# Side-chain swaps in a minibinder against SlmA

The starting design is a helical minibinder of 79 residues that rests its second and third helices against nucleoid occlusion factor SlmA from Actinobacillus pleuropneumoniae serotype 7. All structures and binding effects here are computed, not measured.

Target sequence: MIQPTVKMPKKSVKERQQQVLEVLIGLLNSEDGMQRVTTERLAKAVGVSEGALYRYFPSKTKMFEALIERIEQTLTGYINASKRKENTTASTVKAILYTVIEFARKNPGVTRILTGHALMFEDDQLKARVAKFFDGLEFQFANILQMSKLREGKTFEDERALAGYLVNFCEGQFLRLVRSNFSYNQHQHFEKQWALIKPLFE

Starting binder: FLDRIARLYRELARGLSPSDQATVEKILDNNREYYVSRGVDSAIDDLEGGDYSESTRASMLENAADVLALIEAKLRARQ

This is the structural model for those sequences.
Amino acid sequence: MIQPTVKMPKKSVKERQQQVLEVLIGLLNSEDGMQRVTTERLAKAVGVSEGALYRYFPSKTKMFEALIERIEQTLTGYINASKRKENTTASTVKAILYTVIEFARKNPGVTRILTGHALMFEDDQLKARVAKFFDGLEFQFANILQMSKLREGKTFEDERALAGYLVNFCEGQFLRLVRSNFSYNQHQHFEKQWALIKPLFE
Amino acid sequence: FLDRIARLYRELARGLSPSDQATVEKILDNNREYYVSRGVDSAIDDLEGGDYSESTRASMLENAADVLALIEAKLRARQ
Repeated sequence: MIQPTVKMPKKSVKERQQQVLEVLIGLLNSEDGMQRVTTERLAKAVGVSEGALYRYFPSKTKMFEALIERIEQTLTGYINASKRKENTTASTVKAILYTVIEFARKNPGVTRILTGHALMFEDDQLKARVAKFFDGLEFQFANILQMSKLREGKTFEDERALAGYLVNFCEGQFLRLVRSNFSYNQHQHFEKQWALIKPLFE
Repeated sequence: FLDRIARLYRELARGLSPSDQATVEKILDNNREYYVSRGVDSAIDDLEGGDYSESTRASMLENAADVLALIEAKLRARQ
């Protein structure tokens, strides 16, 4: 019996799914967000057959659900890094707002999914999944605001309402980016907009 | 899983002021509302009758570490 000596990728199905999603994000964000990413184009970019691709994701809906989850995991990582790096509630909120909006600016295809523009004719399950994405962002803001009492003795009249306001601010910025075809320059406006609301977090 | 985290929060928080204990309970209420909704959607990763995906559990643990560190810092400051 001959033992194999050839180098073989030993990646699990889950690891392969992650690789496919990273390639998909790259394709969605390249060129423009209006071009459809076909399973053929995705399979070619990943370096697998279309048949192999369906082993990883049995449907378009499942693939987009996984993509939204991956985006959420990525943003949660950035949020957690801000929580560890920043010393005050105000600086943490500012860093997260900037990071979330910058992520949207740099990822036009992803942003079109999150605003629903890329989901217009897709299963309503995907719209519900996007709603859960924003519920998660609201939770993150609410958590940070609630923890502020323990961190620095700062309290807020209504942490949940303020968290919802911050999510609405992010969604409004996403919509402006999509509607302007990403010509809207958030960098020119962010510091002034932050300065108007900064006193709420001090 | 979530119930175990809540028990740990409450155990450590007993040394805090009543005002800070109320804050811990508010954090727990927020956590429960959010994570329970996610557990229903992610039950597939739950092999022991638990209710959360691997990524949701990781999020809970990171949040718990943050909150516990703040509770411990407040307890130390009361000495």

Binder I27, V67 and L70 gather around target M147, with T23 and K74 against target L150. Farther along helix 2, binder N30, N31, Y34 and Y35 meet target F139. Salt bridges flank these patches. This is the first working design, and each variant is built on, and compared with, the working design of the moment.

## Helix 2 and the charged rim

The first design is K26Q/D41G/R57E/K74R. Binder K26 lies against target Q146 and pairs with E159, D41 pairs with target K132, K74 touches target L150, and R57 has no steady partner. Predicted call: reduces binding. Q26 hydrogen-bonds to target K149, which loses its links to binder S19 and D20, while R74 stays on target L150. The salt bridges lost at positions 20, 26 and 41 may explain the decline.

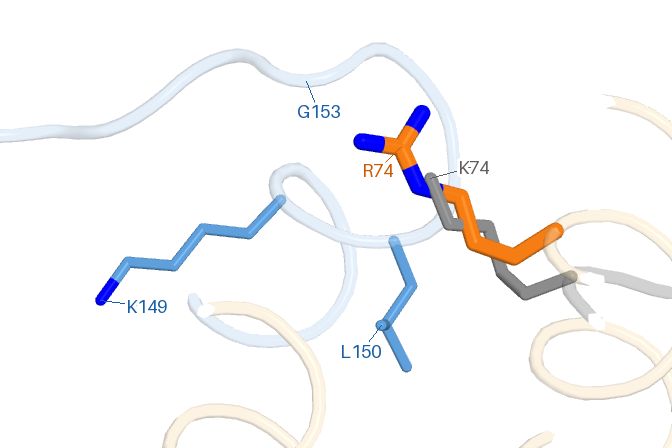
K74R near target K149 and L150, with the old side chain gray, the new one orange and target residues blue. Dashes in these pictures mark polar contacts in a single prediction; the text counts only contacts that most of the models share.

In K26H/N31L/R38N/V67Y, the outgoing K26 pairs with target E159, N31 touches target F139, and V67 touches target M147. R38 pairs with target E72 and contacts K132, close to the target's positive R129. The predicted effect is a large reduction in binding. The binder cannot be placed reliably, so there are no contacts to explain it.

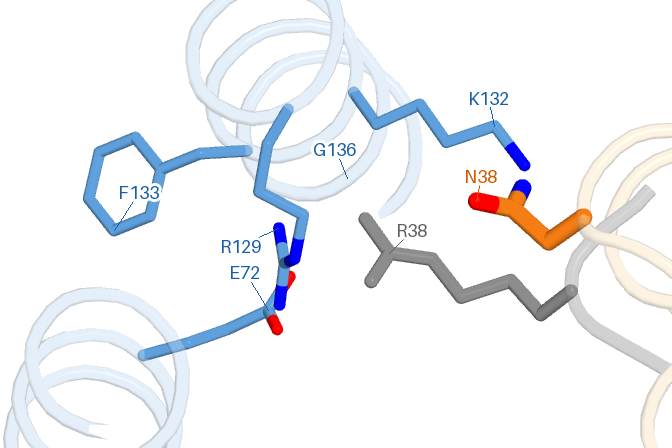
R38N near target E72, R129 and K132.

D20V/V67L replaces an aspartate that pairs with target K149 and touches L150, along with the valine on target M147. If these swaps are made, the binder is expected to bind about equally well. V20 keeps target L150 but loses the salt bridge, and L67 grazes target M147 and L150. Both swaps could be neutral, or they could cancel.

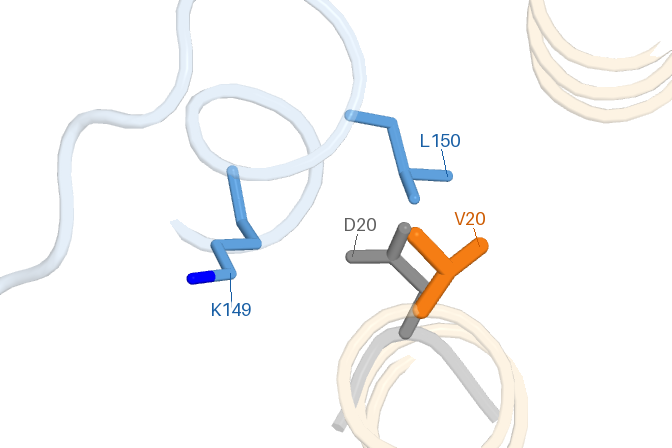
D20V beside target K149 and L150.

E62L removes a helix 3 glutamate that hydrogen-bonds to target N80. Modeling suggests that the binder retains its affinity. L62 makes a backbone hydrogen bond with target R84, so the original bond appears dispensable. The working design is still the start.

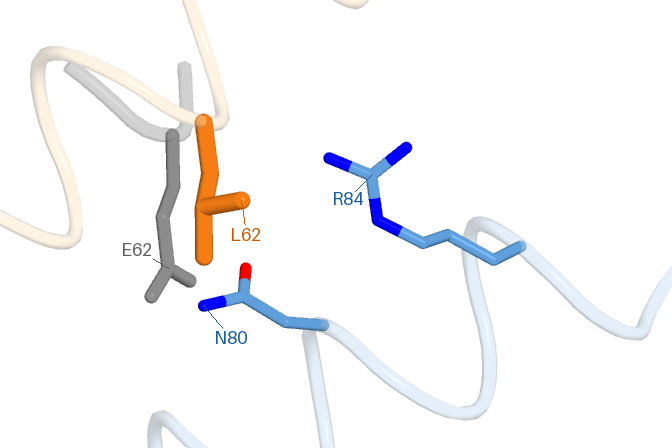
E62L beside target N80 and R84.

## Around target F139 and M147

N31Y/Y34S/D41Q/V67F changes N31 and Y34 on target F139, D41 opposite target K132, and V67 on target M147. This variant is predicted to bind far worse, and no dependable arrangement of the complex emerges. Losing the Y34 ring or crowding positions 31 and 67 could be responsible, but neither is isolated.

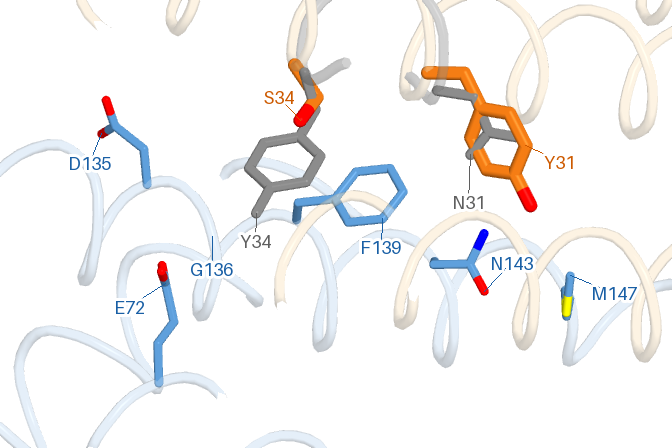
Y34S and N31Y near target G136, F139 and N143.

N31Q/R38Q/A58D/D66Q alters N31 on target F139, R38 among target E72, R129 and K132, and D66, which pairs with target K83. A58 has no steady contact. Introduced together, these swaps improve predicted affinity and become the working design. Q31 keeps target F139 and adds a hydrogen bond to N143, Q38 only brushes target K132, and Q66 rests on target K83. Longer reach at 31 and less repulsion from target R129 are plausible reasons, though credit cannot be divided.

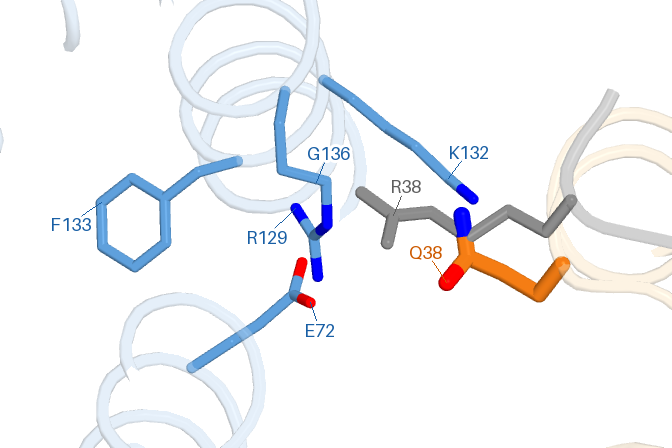
R38Q near target E72, R129 and K132.

Next is V67L alone, lengthening the side chain on target M147. Predicted call: greatly enhances binding, and the swap is carried forward. L67 only skims target M147 and L150, while binder Q66 gains contact with target M147. These modest changes hardly explain so large an effect, though leucine's greater preference for helices may contribute. In the earlier pairing, D20V may have masked the benefit, but the background also differed.

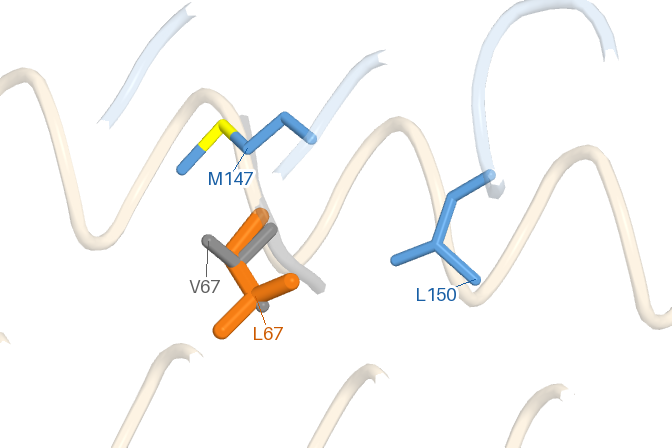
V67L beside target M147 and L150.

## The loop and the start of helix 3

S55A strips the hydroxyl from a serine lying against target E72 and Q73. What it does to predicted binding is essentially nothing, and it is set aside. A55 still touches target E72 and has a backbone hydrogen bond with Q73, suggesting that the hydroxyl matters little.

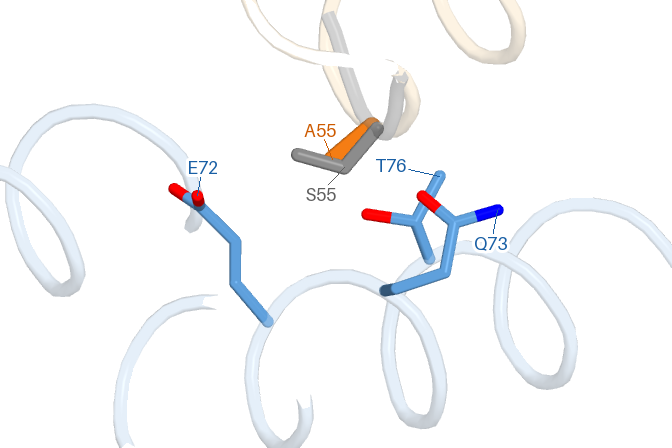
S55A beside target E72, Q73 and T76.

S42P/S55A combines that swap with one at a loop serine that has no steady target contact. With both made, the binder is expected to bind slightly better, and both enter the working design. A55 rests on target E72 and Q73, while P42 finds no partner. Since S55A alone is neutral, proline likely makes the difference, perhaps by stiffening the loop.

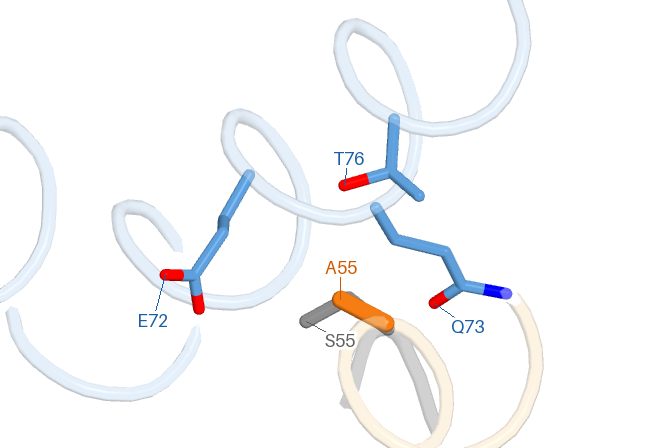
S55A in the S42P/S55A design, beside target E72, Q73 and T76.

## Polar positions along helices 2 and 3

D58N/Q66W replaces an aspartate that grazes target T76 and N80 and a glutamine on target K83 and M147. Modeling suggests that the binder probably loses affinity. W66 extends to target I144 and R151, but N58 has no steady contact and binder E62 no longer nestles against target R84. The ring may disturb its neighbors, or the charge at 58 may matter.

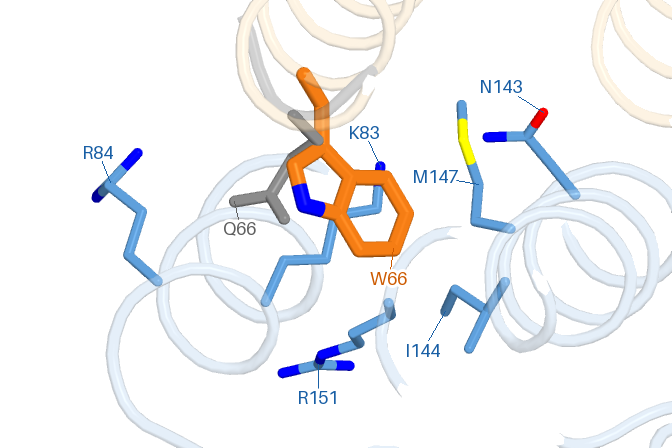
Q66W among target K83, I144, M147 and R151.

In S19D/N30Y/E48D/A55T, the old S19 and N30 hydrogen-bond to target K149 and Q146, respectively. A55 touches target E72 and Q73, and E48 has no partner. The variant is predicted to bind about equally. Y30 spreads over target F139, A142, Q146 and R160, while D19 only grazes target K149. Added packing may offset the lost hydrogen bonds.

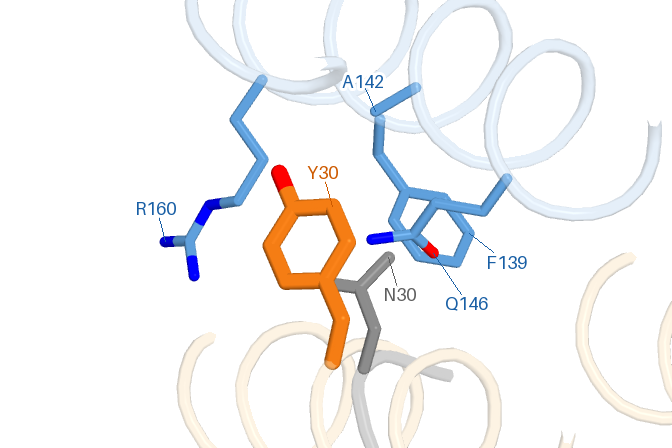
N30Y among target F139, A142, Q146 and R160.

Q66D restores the starting aspartate where glutamine lies on target K83 and M147. Introduced alone, it conserves predicted affinity, so Q66 stays. D66 regains the salt bridge to target K83 and still touches M147. Either residue seems to serve, which suggests that D66Q did not drive the earlier gain.

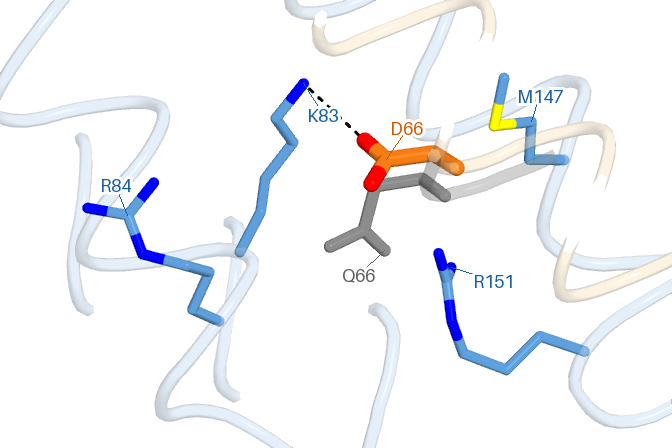
Q66D near target K83, R84 and M147.

R14E/A55T/E62D/K74R changes R14, which lacks a target partner, A55 on target E72 and Q73, and K74 on target L150. It also shortens E62, which now touches target N80 and pairs with R84. Predicted call: reduces binding. T55 adds target T76, and D62 pairs with target K83 instead. Losing target R84 may cost something, although leucine at 62 was tolerated in the start and the other swaps could contribute.

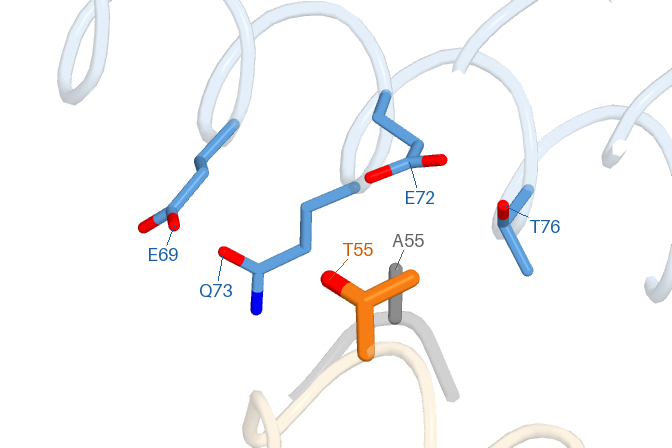
A55T near target E72, Q73 and T76.

S19E/N30Y/A55S/K74R replaces the hydrogen-bond partners of target K149 and Q146, the alanine on target E72 and Q73, and the lysine on target L150. The computed effect on binding is negligible. Y30 again packs broadly and S55 hydrogen-bonds to target E72, but R74 approaches the like charge of target K149. Gains and costs may balance.

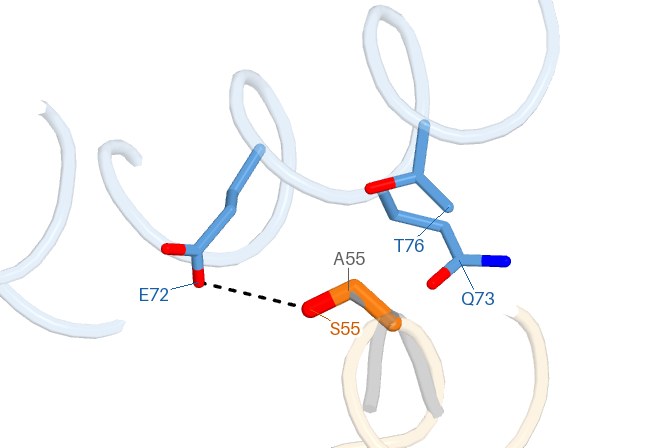
A55S beside target E72, Q73 and T76.

A55S/N63Q changes that same alanine and lengthens an asparagine that hydrogen-bonds to target K83 and N143. If both swaps are made, the binder is expected to bind worse. Q63 keeps target N143 but trades K83 for Q140, and binder E62 and Q66 lose packing against target R84 and K83. Serine and alanine at 55 were interchangeable earlier, so the extra length at 63 is the likelier cause.

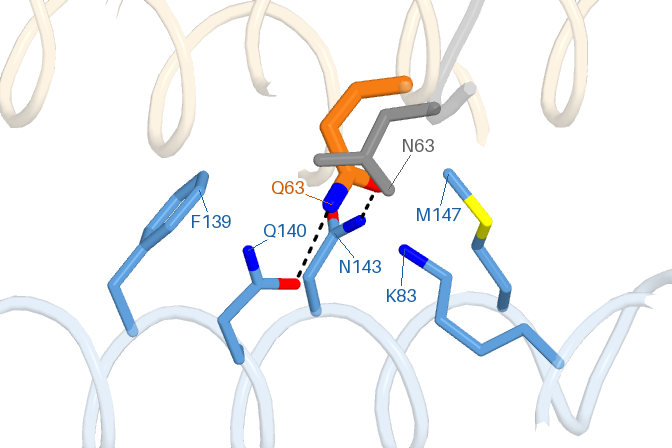
N63Q near target K83, Q140 and N143.

## The whole interface

The best design overall carries N31Q/R38Q/S42P/S55A/A58D/D66Q/V67L. It is predicted to bind far better than the start, with a confidently modeled interface.

Final binder: FLDRIARLYRELARGLSPSDQATVEKILDNQREYYVSQGVDPAIDDLEGGDYSEATRDSMLENAAQLLALIEAKLRARQ

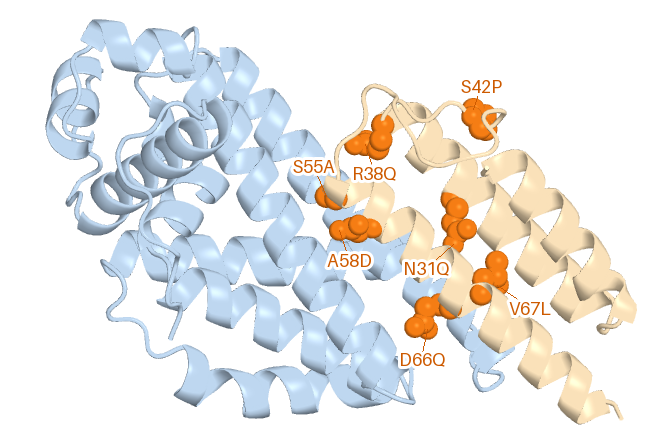
The final complex, with the target pale blue, the binder pale orange and side chains that differ from the start as orange spheres.

The predictions favor aliphatic side chains around target M147 and L150, supplied by binder V24, I27, L67 and L70. Leucine at 67 is the clearest single gain. Target F139 is covered by the rings of binder Y34 and Y35 and by Q31, which also reaches target N143.

Around these patches, the favored design is polar: asparagine at 63, glutamine or aspartate at 66, and neutral glutamine at 38. Binder D20, K26 and E62 pair with target K149, E159 and R84, respectively. A small residue suffices at 55, and proline at 42 seems to help slightly.

The predictions argue against lengthening N63 or stripping several salt bridges along helix 2 and the loop without compensation. Aromatic rings at 67, bulky hydrophobic residues at 31, loss of Y34 and, less certainly, tryptophan at 66 also look unfavorable, though each appears only alongside other swaps.